Mutating a nanobody against grifin

Target, grifin from placental mammals: MALQFEAFCAGGLAPGWSLTVQGHADAGEDKFEINFLTDAGDIAFHVKPRFSSATVVGNAFQGGRWGQEEVSSVFPLTLGEPFEVEVSADTEHFHIYAQEQKVLQFPHRHRPLATITRVRVLSDHQLAQVELAKRGLSWGDGGY

Starting binder, a 112-residue nanobody: EVQLVESGGGLVQAGGSLRLSCVASGIDVSISLTAWYRQPPGNERDWVATILDDVTQYADSVKGRFTVSRDNAKNTLYLQMNSLEPEDTATYYCWDKDYDIWGQGTLVTVSS

Co-folded model of the target and the binder:
């Protein structure tokens, strides 16, 4: 897979940051992933939609080893169609939405969040837009 | 075509040194997360070292003895192994995270 987007988070990631990826699923199965990287070279959060199994997988890669997978069968993506994936962070979790549906909630395995300094999007699919932005802390019912 | 090819393995005496090479094709190692692993005879594959940009990490068992480096002009990774011990005997593999591919491996045997 090709690196399509890389952004550095000066001062590191914090609650309220989000990544939005818009593209077209035109390159076949399992050709897309997002990685949040630490300044030490670990992957604090890896998220990969798997068309082959119709699942979205979250994990972390630390000290040369993958951790326990978090797997969701909520899979609103379709090969050959446009897609939007959003990954956001609050104080406790990463949240993944695809096609505006909640797909996965991933407890932070790396702390402090400020050590997460880079975001990479790998894709053979054509991407229309990738945006890393800070949003207001307004997720779900009950507020923050 | 995407490929990784390791070389430089061989028989070496304990306390000796060896440099392994991993030549990449179809992968730009200057931007990829790449790593060295080793598989001791009859055991599972263990992580040795990782490199991403200029950031390196090492397994505790090799810190201070092994150094990973990269030559971007040759699209090649190196593993410099010093103060080798019999426990370092293994088949050494390079791995690229972004393409999820492995080389064929190169055998290192450290005699006492």
């Amino acid at each position: 897979m090709a690196l399509q987007f890389e952004a550095f988070c000066a001062g590191g990631l914090a609650p309220g940051w989000s990544l939005t990826v818009q593209g077209h699923a035109d390159a076949g199965e399992d050709k897309f992933e997002i990685n949040f990287l630490t300044d030490a070279g670990d992957i604090a959060f890896h998220v990969k939609p798997r068309f082959s199994s119709a699942t979205v997988v979250g994990n972390a890669f630390q000290g040369g080893r993958w951790g326990q997978e978090e797997v969701s069968s909520v899979f609103p993506l379709t090969l050959g169609e446009p897609f939007e994936v959003e990954v956001s962070a609050d104080t406790e979790h990463f949240h993944i939405y695809a096609q505006e549906q909640k797909v996965l909630q991933f407890p932070h395995r790396h702390r402090p969040l400020a050590t997460i300094t880079r975001v990479r999007v790998l894709s053979d699919h054509q991407l229309a837009q990738v945006e890393l932005a800070k949003r207001g802390l307004s997720w779900g019912d009950g507020g923050y | 075509e995407v490929q990784l090819v390791e070389s430089g393995g061989g028989l070496v005496q304990a306390g000796g040194s060896l440099r392994l090479s991993c030549v990449a094709s179809g992968i730009d190692v200057s931007i990829s997360l790449t790593a060295w692993y080793r598989q001791p005879p009859g055991n599972e594959r263990d992580w040795v070292a990782t490199i991403l940009d200029d950031v390196t990490q090492y397994a505790d068992s090799v810190k201070g003895r092994f150094t990973v480096s990269r030559d971007n002009a040759k699209n090649t990774l190196y593993l410099q192994m010093n103060s080798l011990e019999p426990e370092d005997t293994a088949t050494y593999y390079c791995w690229d995270k972004d393409y999820d591919i492995w080389g064929q491996g190169t055998l290192v045997t450290v005699s006492s």

The site consists of target strands and neighbouring loops, where hydrophobic Leu37, Ile43 and Phe61 lie alongside acidic Glu33 and Asp42 and basic Arg118 and Arg120. The starting binder meets it with all three CDR loops, while its framework residues Tyr37 and Trp47 rest against the target loop around Gly64. Numbering is sequential along each chain and follows no antibody scheme.

Every structure and binding outcome here is computed rather than measured. Each mutant is made from the best design so far and compared with it.

Q: How does p.Val29Ile change affinity for the target?

A: It is predicted to raise it greatly. Binder position 29 lies in CDR1, and neither valine nor the slightly larger isoleucine keeps a steady contact with the target, so the contacts do not explain the gain. Ile29 is carried forward.

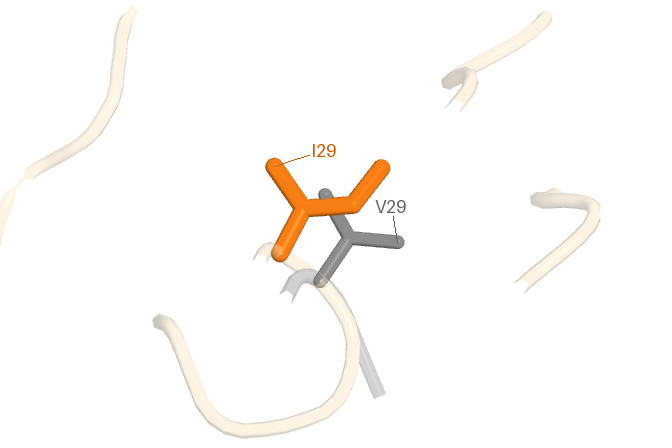
The p.Val29Ile site, with no target residue near enough to draw; close-ups show old side chains in gray, new ones in orange and target residues in blue. In every panel, a dashed line is a polar contact in that particular model; the text counts only contacts that most of the models share.

Q: Might p.Asp53Lys make this nanobody a weaker binder?

A: Yes, a far weaker one in the prediction. The binder's Asp53, in CDR2, forms a salt bridge with target Arg118, although it also lies near the like charge of target Glu6. With lysine, the binder cannot be placed reliably. Facing Arg118 with a positive charge probably costs more than any attraction to Glu6 repays. Asp53 stays.

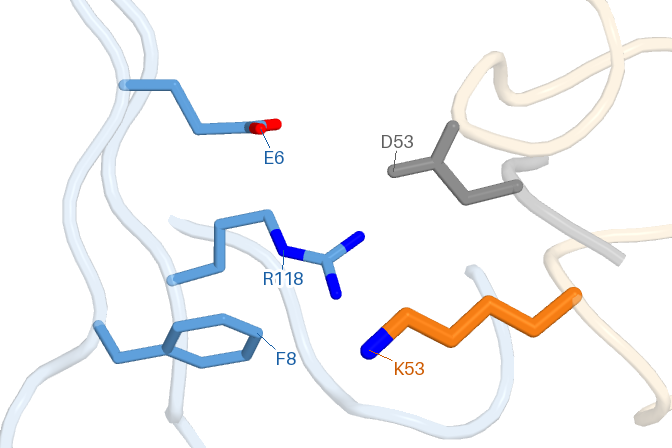
The p.Asp53Lys mutation beside target Glu6, Phe8 and Arg118.

Q: Should p.Ser32Tyr + p.Asp53Lys go into affinity maturation?

A: No; the pair is predicted to undermine binding severely. The binder's Ser32, in CDR1, only grazes target Arg120, while its Asp53 pairs with target Arg118. No dependable binding arrangement emerges for the mutant. The charge reversal is damaging enough alone to account for this, and the effect of tyrosine remains unknown, except that it brings no rescue.

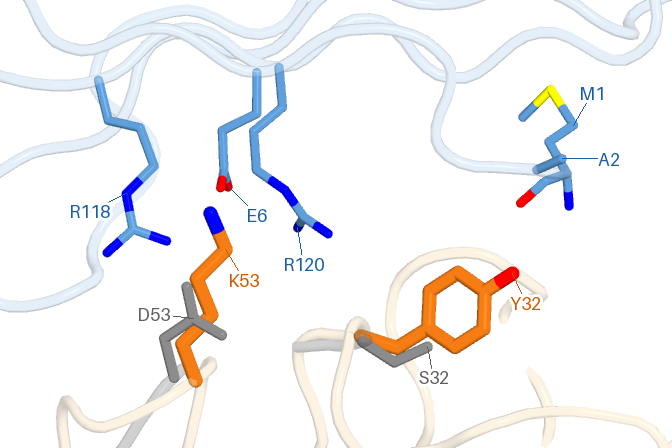
The p.Ser32Tyr + p.Asp53Lys mutant laid onto the earlier design's pose, near target Glu6, Arg118 and Arg120.

Q: How does p.Leu33Phe + p.Leu52Ile + p.Gln57Arg stack up against the best design so far?

A: Ahead of it on predicted binding. In the binder's CDR1, Leu33 rests on target Ile43, whereas the broader Phe33 ring also reaches target Leu37 and Phe61. In CDR2, Ile52 brushes target Leu37, Arg118 and Arg120 as leucine does, and now Gly41 too. Binder Arg57 replaces glutamine's hydrogen bond to target Asp42 with packing and a salt bridge.

Fuller coverage of the hydrophobic patch and the new charge pair are both plausible contributors, but their effects cannot be separated here. All three mutations are carried forward.

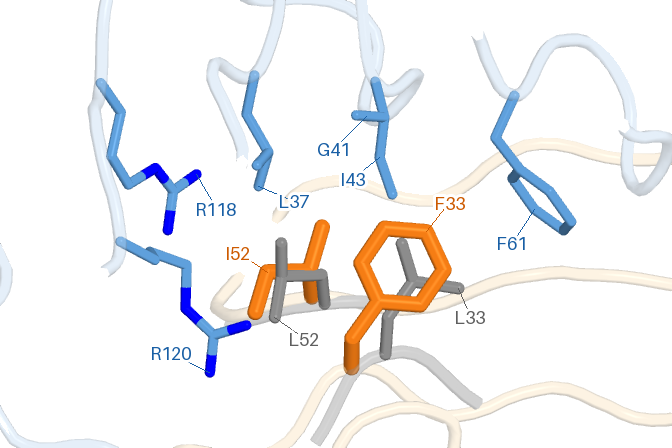
The p.Leu33Phe and p.Leu52Ile mutations among target Leu37, Gly41, Ile43, Phe61, Arg118 and Arg120.

Q: What does p.Ile52Leu + p.Val55Ile + p.Lys97Phe do to affinity?

A: It is expected to lower it sharply. In the binder's CDR2, Ile52 makes only light contacts and Val55 sits against target Ala40. Its Lys97, in CDR3, lies along target Ile43 and forms a salt bridge with target Glu33. The mutant's placement is uncertain. Phenylalanine is hydrophobic like lysine's stem but lacks the charged tip, which may explain the loss, though the CDR2 mutations could contribute. None is kept.

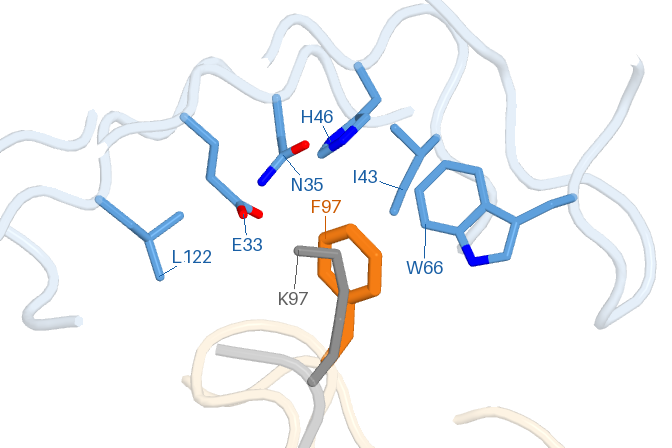
The p.Lys97Phe mutation with nearby target residues, including Glu33, Ile43 and Trp66.

Q: Could you tell me whether p.Ile31Val + p.Lys97Asn + p.Asp98Trp weakens binding?

A: Yes, modelled binding is much weaker. The binder's Ile31, in CDR1, leans on target Leu3 and makes a backbone hydrogen bond to target Arg120. Its Asp98, in CDR3, forms a salt bridge with that arginine, touches target Leu122 and shares a backbone hydrogen bond with target Met1. The mutant finds no convincing fit and is dropped. A likely reason is that neutral residues at 97 and 98 give up the salt bridges to both Glu33 and Arg120 of the target.

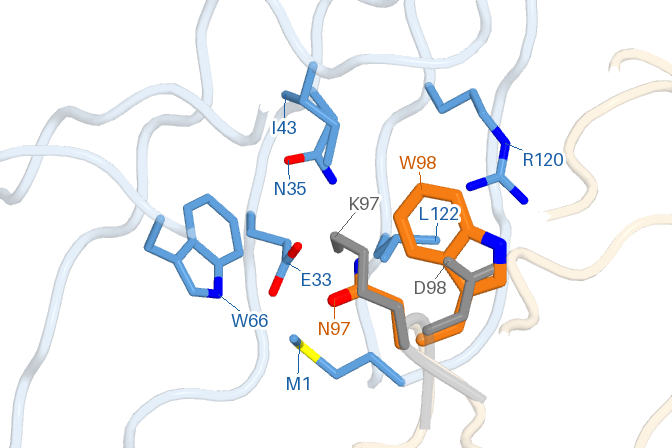
The p.Lys97Asn and p.Asp98Trp mutations laid onto the earlier design's pose, near target Glu33, Ile43, Arg120 and Leu122.

Q: Does p.Arg57Ser + p.Tyr99Val belong in affinity maturation?

A: No; it reduces predicted binding. Binder Arg57 packs and pairs with target Asp42, whereas the short serine merely skims target Ala40. In CDR3, binder Tyr99 lies against target Met1, which valine hardly reaches. Both smaller side chains give up contact, so either could be responsible.

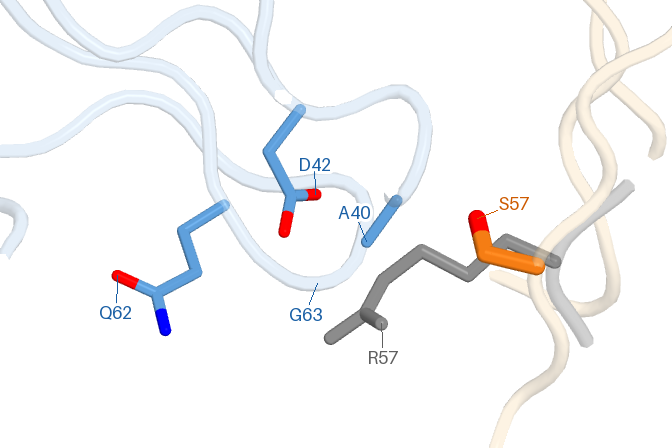
The p.Arg57Ser mutation beside target Ala40, Asp42, Gln62 and Gly63.

Q: Where does the p.Phe33Val mutant stand against the best design so far?

A: Far behind it on computed binding. The binder's Phe33 spans target Leu37, Ile43 and Phe61, and with valine there is no trustworthy model of the complex. Valine is also hydrophobic, so this single mutation suggests that the patch needs reach and shape as well as a nonpolar surface. Phe33 stays.

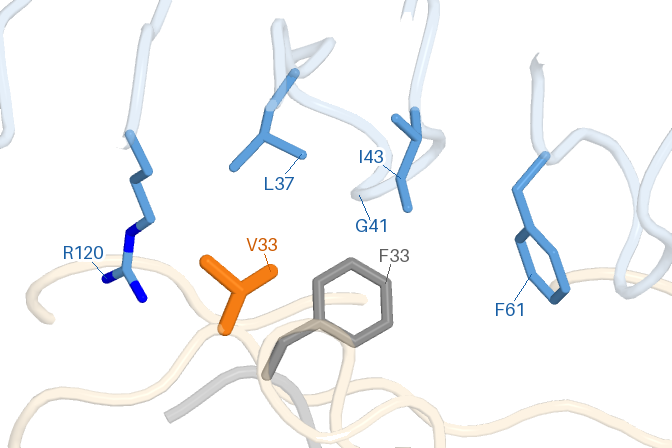
The p.Phe33Val mutation facing target Leu37, Gly41, Ile43, Phe61 and Arg120.

Q: How does p.Thr50Ser + p.Asp98Glu + p.Tyr99Pro affect affinity?

A: Predicted affinity falls steeply. The binder's Thr50, in CDR2, has only a glancing contact with target Gly41, while its Asp98 and Tyr99 together engage target Met1, Arg120 and Leu122. The mutant has no clear position on the target and is set aside. Glutamate's extra length may misplace the charge, and proline may distort the CDR3 backbone, but neither effect is isolated.

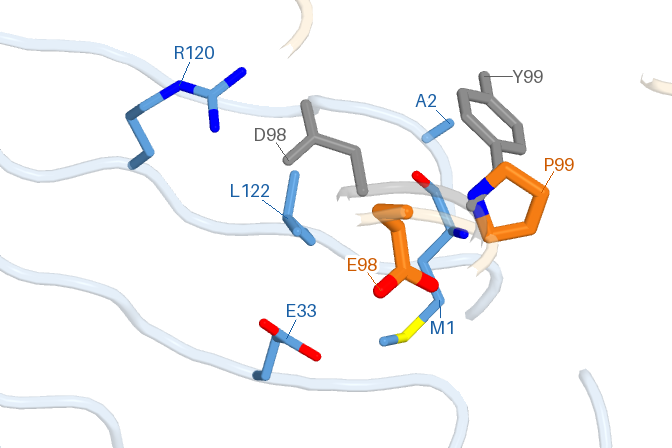
The p.Asp98Glu and p.Tyr99Pro mutations laid onto the earlier design's pose, near target Met1, Arg120 and Leu122.

Q: I wonder, does p.Ser32Asp + p.Phe33Tyr make a weaker binder?

A: Yes, it is predicted to be far weaker. Binder Asp32, like serine, only brushes target Arg120 and gains no salt bridge. Binder Tyr33 still rests on target Leu37 and Ile43 and adds a hydrogen bond to the backbone of target Gly41, but loses contact with target Phe61. The hydroxyl may shift the ring off part of the patch, or the unpaired charge at 32 may be costly. Despite the new hydrogen bond, the pair is not kept.

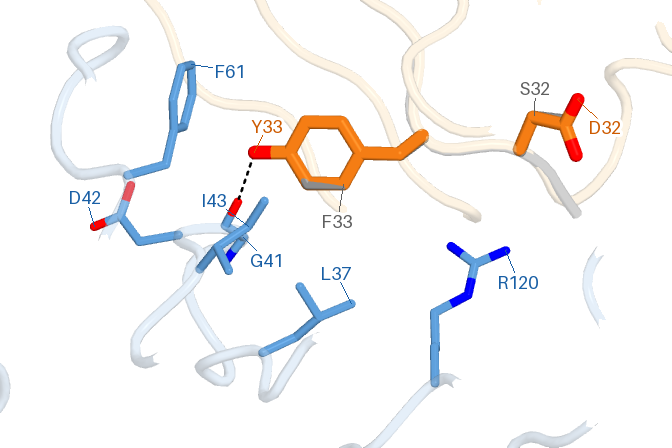
The p.Ser32Asp + p.Phe33Tyr mutations among target Leu37, Gly41, Ile43, Phe61 and Arg120.

Q: Should p.Trp95Leu be taken into affinity maturation?

A: No; it is expected to damage binding badly. The binder's Trp95, in CDR3, presses against target Phe61, and the leucine mutant cannot be positioned with confidence. The smaller side chain probably fails to replace the broad aromatic contact, and it may also support the loop less well.

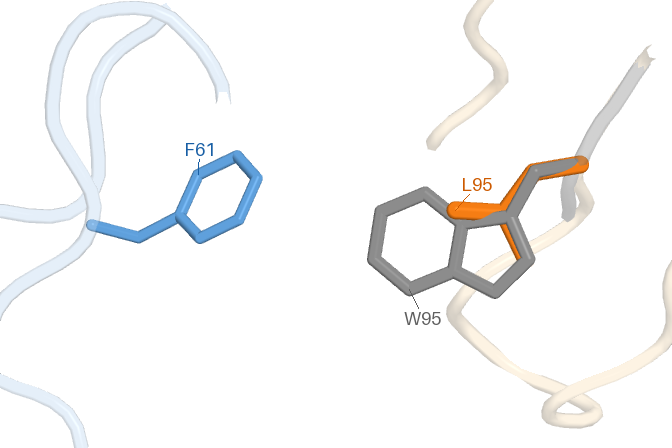
The p.Trp95Leu mutant laid onto the earlier design's pose, beside target Phe61.

Q: How does p.Asp53Asn + p.Val55Tyr + p.Asp98Ser compare with the best design so far?

A: It trails by a wide margin in predicted binding. The binder loses the acids that pair with target Arg118 and Arg120, and a bulky ring replaces the valine next to target Ala40. No reliable complex results, and the mutant is discarded. The missing charges are a reasonable explanation, although crowding by tyrosine cannot be excluded.

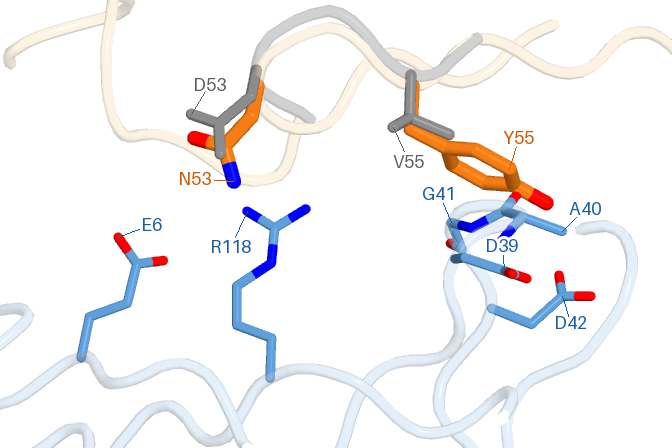
The p.Asp53Asn and p.Val55Tyr mutations laid onto the earlier design's pose, near target Glu6, Asp39, Ala40 and Arg118.

Q: How does affinity respond to p.Phe33Ser + p.Asp98Ser + p.Tyr99Trp?

A: It drops greatly in the prediction. Small polar serines replace the binder's ring on the hydrophobic patch and its acid opposite target Arg120, while tryptophan replaces the tyrosine on target Met1. How this mutant would sit is unresolved. The serines plausibly remove too much of the interface, and Trp99 cannot be judged separately. None is carried forward.

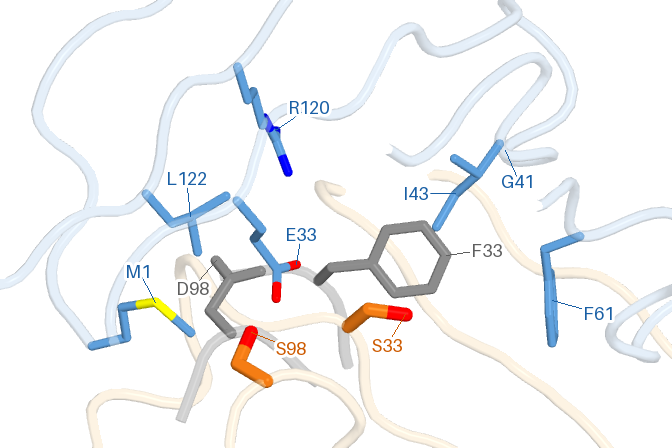
The p.Phe33Ser and p.Asp98Ser mutations with target residues including Met1, Ile43, Phe61 and Arg120.

Q: Would p.Val55Leu + p.Arg57Asn leave the nanobody a weaker binder?

A: Not weaker; it is predicted to be stronger, in fact. Binder Val55 touches target Ala40, whereas the longer Leu55 lies against target Asp39, Gly41 and Arg118. Binder Asn57 gives up the salt bridge to target Asp42 and only grazes that residue and Ala40. Meanwhile, the binder's unchanged Asp54 gains a salt bridge with target Arg118.

CDR2 may settle more favorably around that arginine, though neither mutation can take the credit alone. The salt bridge from position 57 appears dispensable in this setting. Both mutations are carried forward.

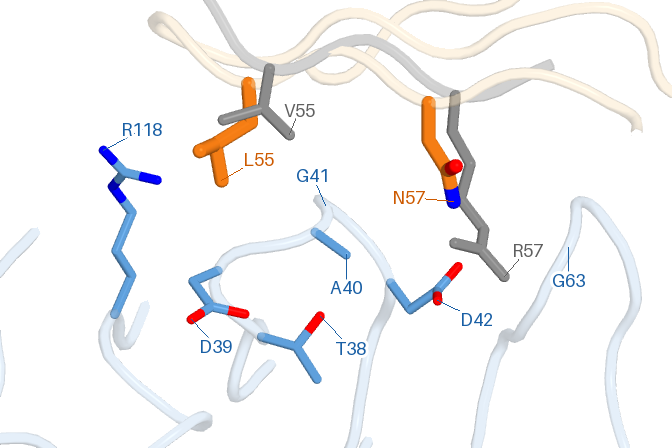
The p.Val55Leu + p.Arg57Asn mutations beside target Asp39, Ala40, Gly41, Asp42 and Arg118.

Q: Is p.Ile31Tyr + p.Asp98Glu one to include in affinity maturation?

A: No; computed binding suffers heavily. Binder Tyr31 preserves isoleucine's contact with target Leu3 and the backbone hydrogen bond to target Arg120. Binder Glu98 still touches target Leu122 but loses the salt bridge to Arg120 and the backbone hydrogen bond with target Met1. The binder's Asp53 picks up a salt bridge to Arg120, apparently without compensating. This suggests that length matters as well as charge at 98, although tyrosine may share the blame.

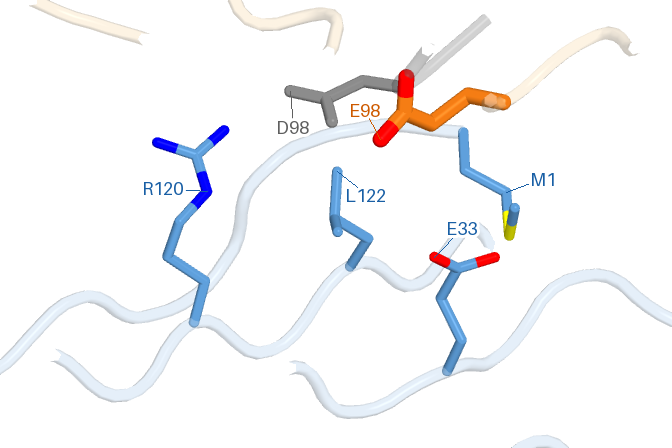
The p.Asp98Glu mutation among target Met1, Glu33, Arg120 and Leu122.

Q: How does p.Leu55Val + p.Lys97Leu stack up against the best design so far?

A: Far behind it on predicted binding. Binder Val55 returns to target Ala40, and CDR2 loses both the Asp54 salt bridge to target Arg118 and the packing of Ile52 on target Leu37. Binder Leu97 keeps lysine's contacts with target Ile43 and Trp66 but cannot pair with target Glu33, which now lies close to the like charge of binder Asp98. Asp98 also loses its backbone hydrogen bond with target Met1, while binder Tyr99 gains a bond to that backbone.

Lysine may therefore both bind Glu33 and offset repulsion between the two acids, but the reversal at 55 could also matter. Neither mutation is kept.

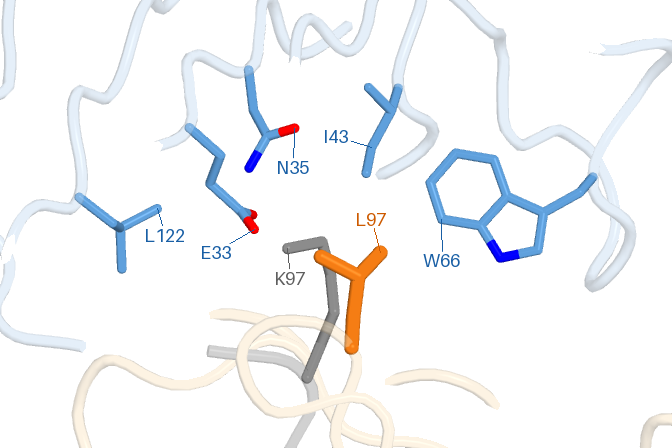
The p.Lys97Leu mutation beside target Glu33, Asn35, Ile43, Trp66 and Leu122.

The best design overall carries p.Val29Ile + p.Leu33Phe + p.Leu52Ile + p.Val55Leu + p.Gln57Asn. Its interface is modelled with confidence, and it is predicted to bind far better than the starting binder.

Final sequence: EVQLVESGGGLVQAGGSLRLSCVASGIDISISFTAWYRQPPGNERDWVATIIDDLTNYADSVKGRFTVSRDNAKNTLYLQMNSLEPEDTATYYCWDKDYDIWGQGTLVTVSS

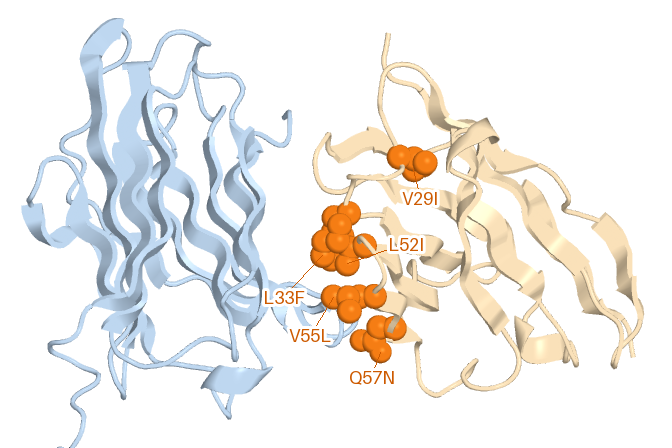
The whole final complex, with the target in pale blue, the binder in pale orange and the side chains that differ from the start as orange spheres.

Against this target, the predictions favor a binder with aromatic packing supported by well-placed charges. Binder Phe33 covers target Leu37, Ile43 and Phe61, and binder Trp95 also meets Phe61. Around them, the favored binder residues are aspartates at 53 and 54 for target Arg118, a short acid at 98 for target Arg120, and lysine at 97 for target Glu33. Binder Ile31 and Tyr99 hold the target's N-terminal residues, and framework Tyr37 and Trp47, never varied, hold its Gly64 loop. The predictions also favor binder Ile29, for reasons the contacts do not reveal, and Ile52, Leu55 and Asn57, each as part of a combination.

The clearest things to avoid in the binder are a positive charge at 53 and smaller aliphatic replacements for the rings at 33 and 95. Combined mutants also argue, less directly, against a hydroxyl at 33, an uncharged residue at 97 and replacing Asp98, even with glutamate.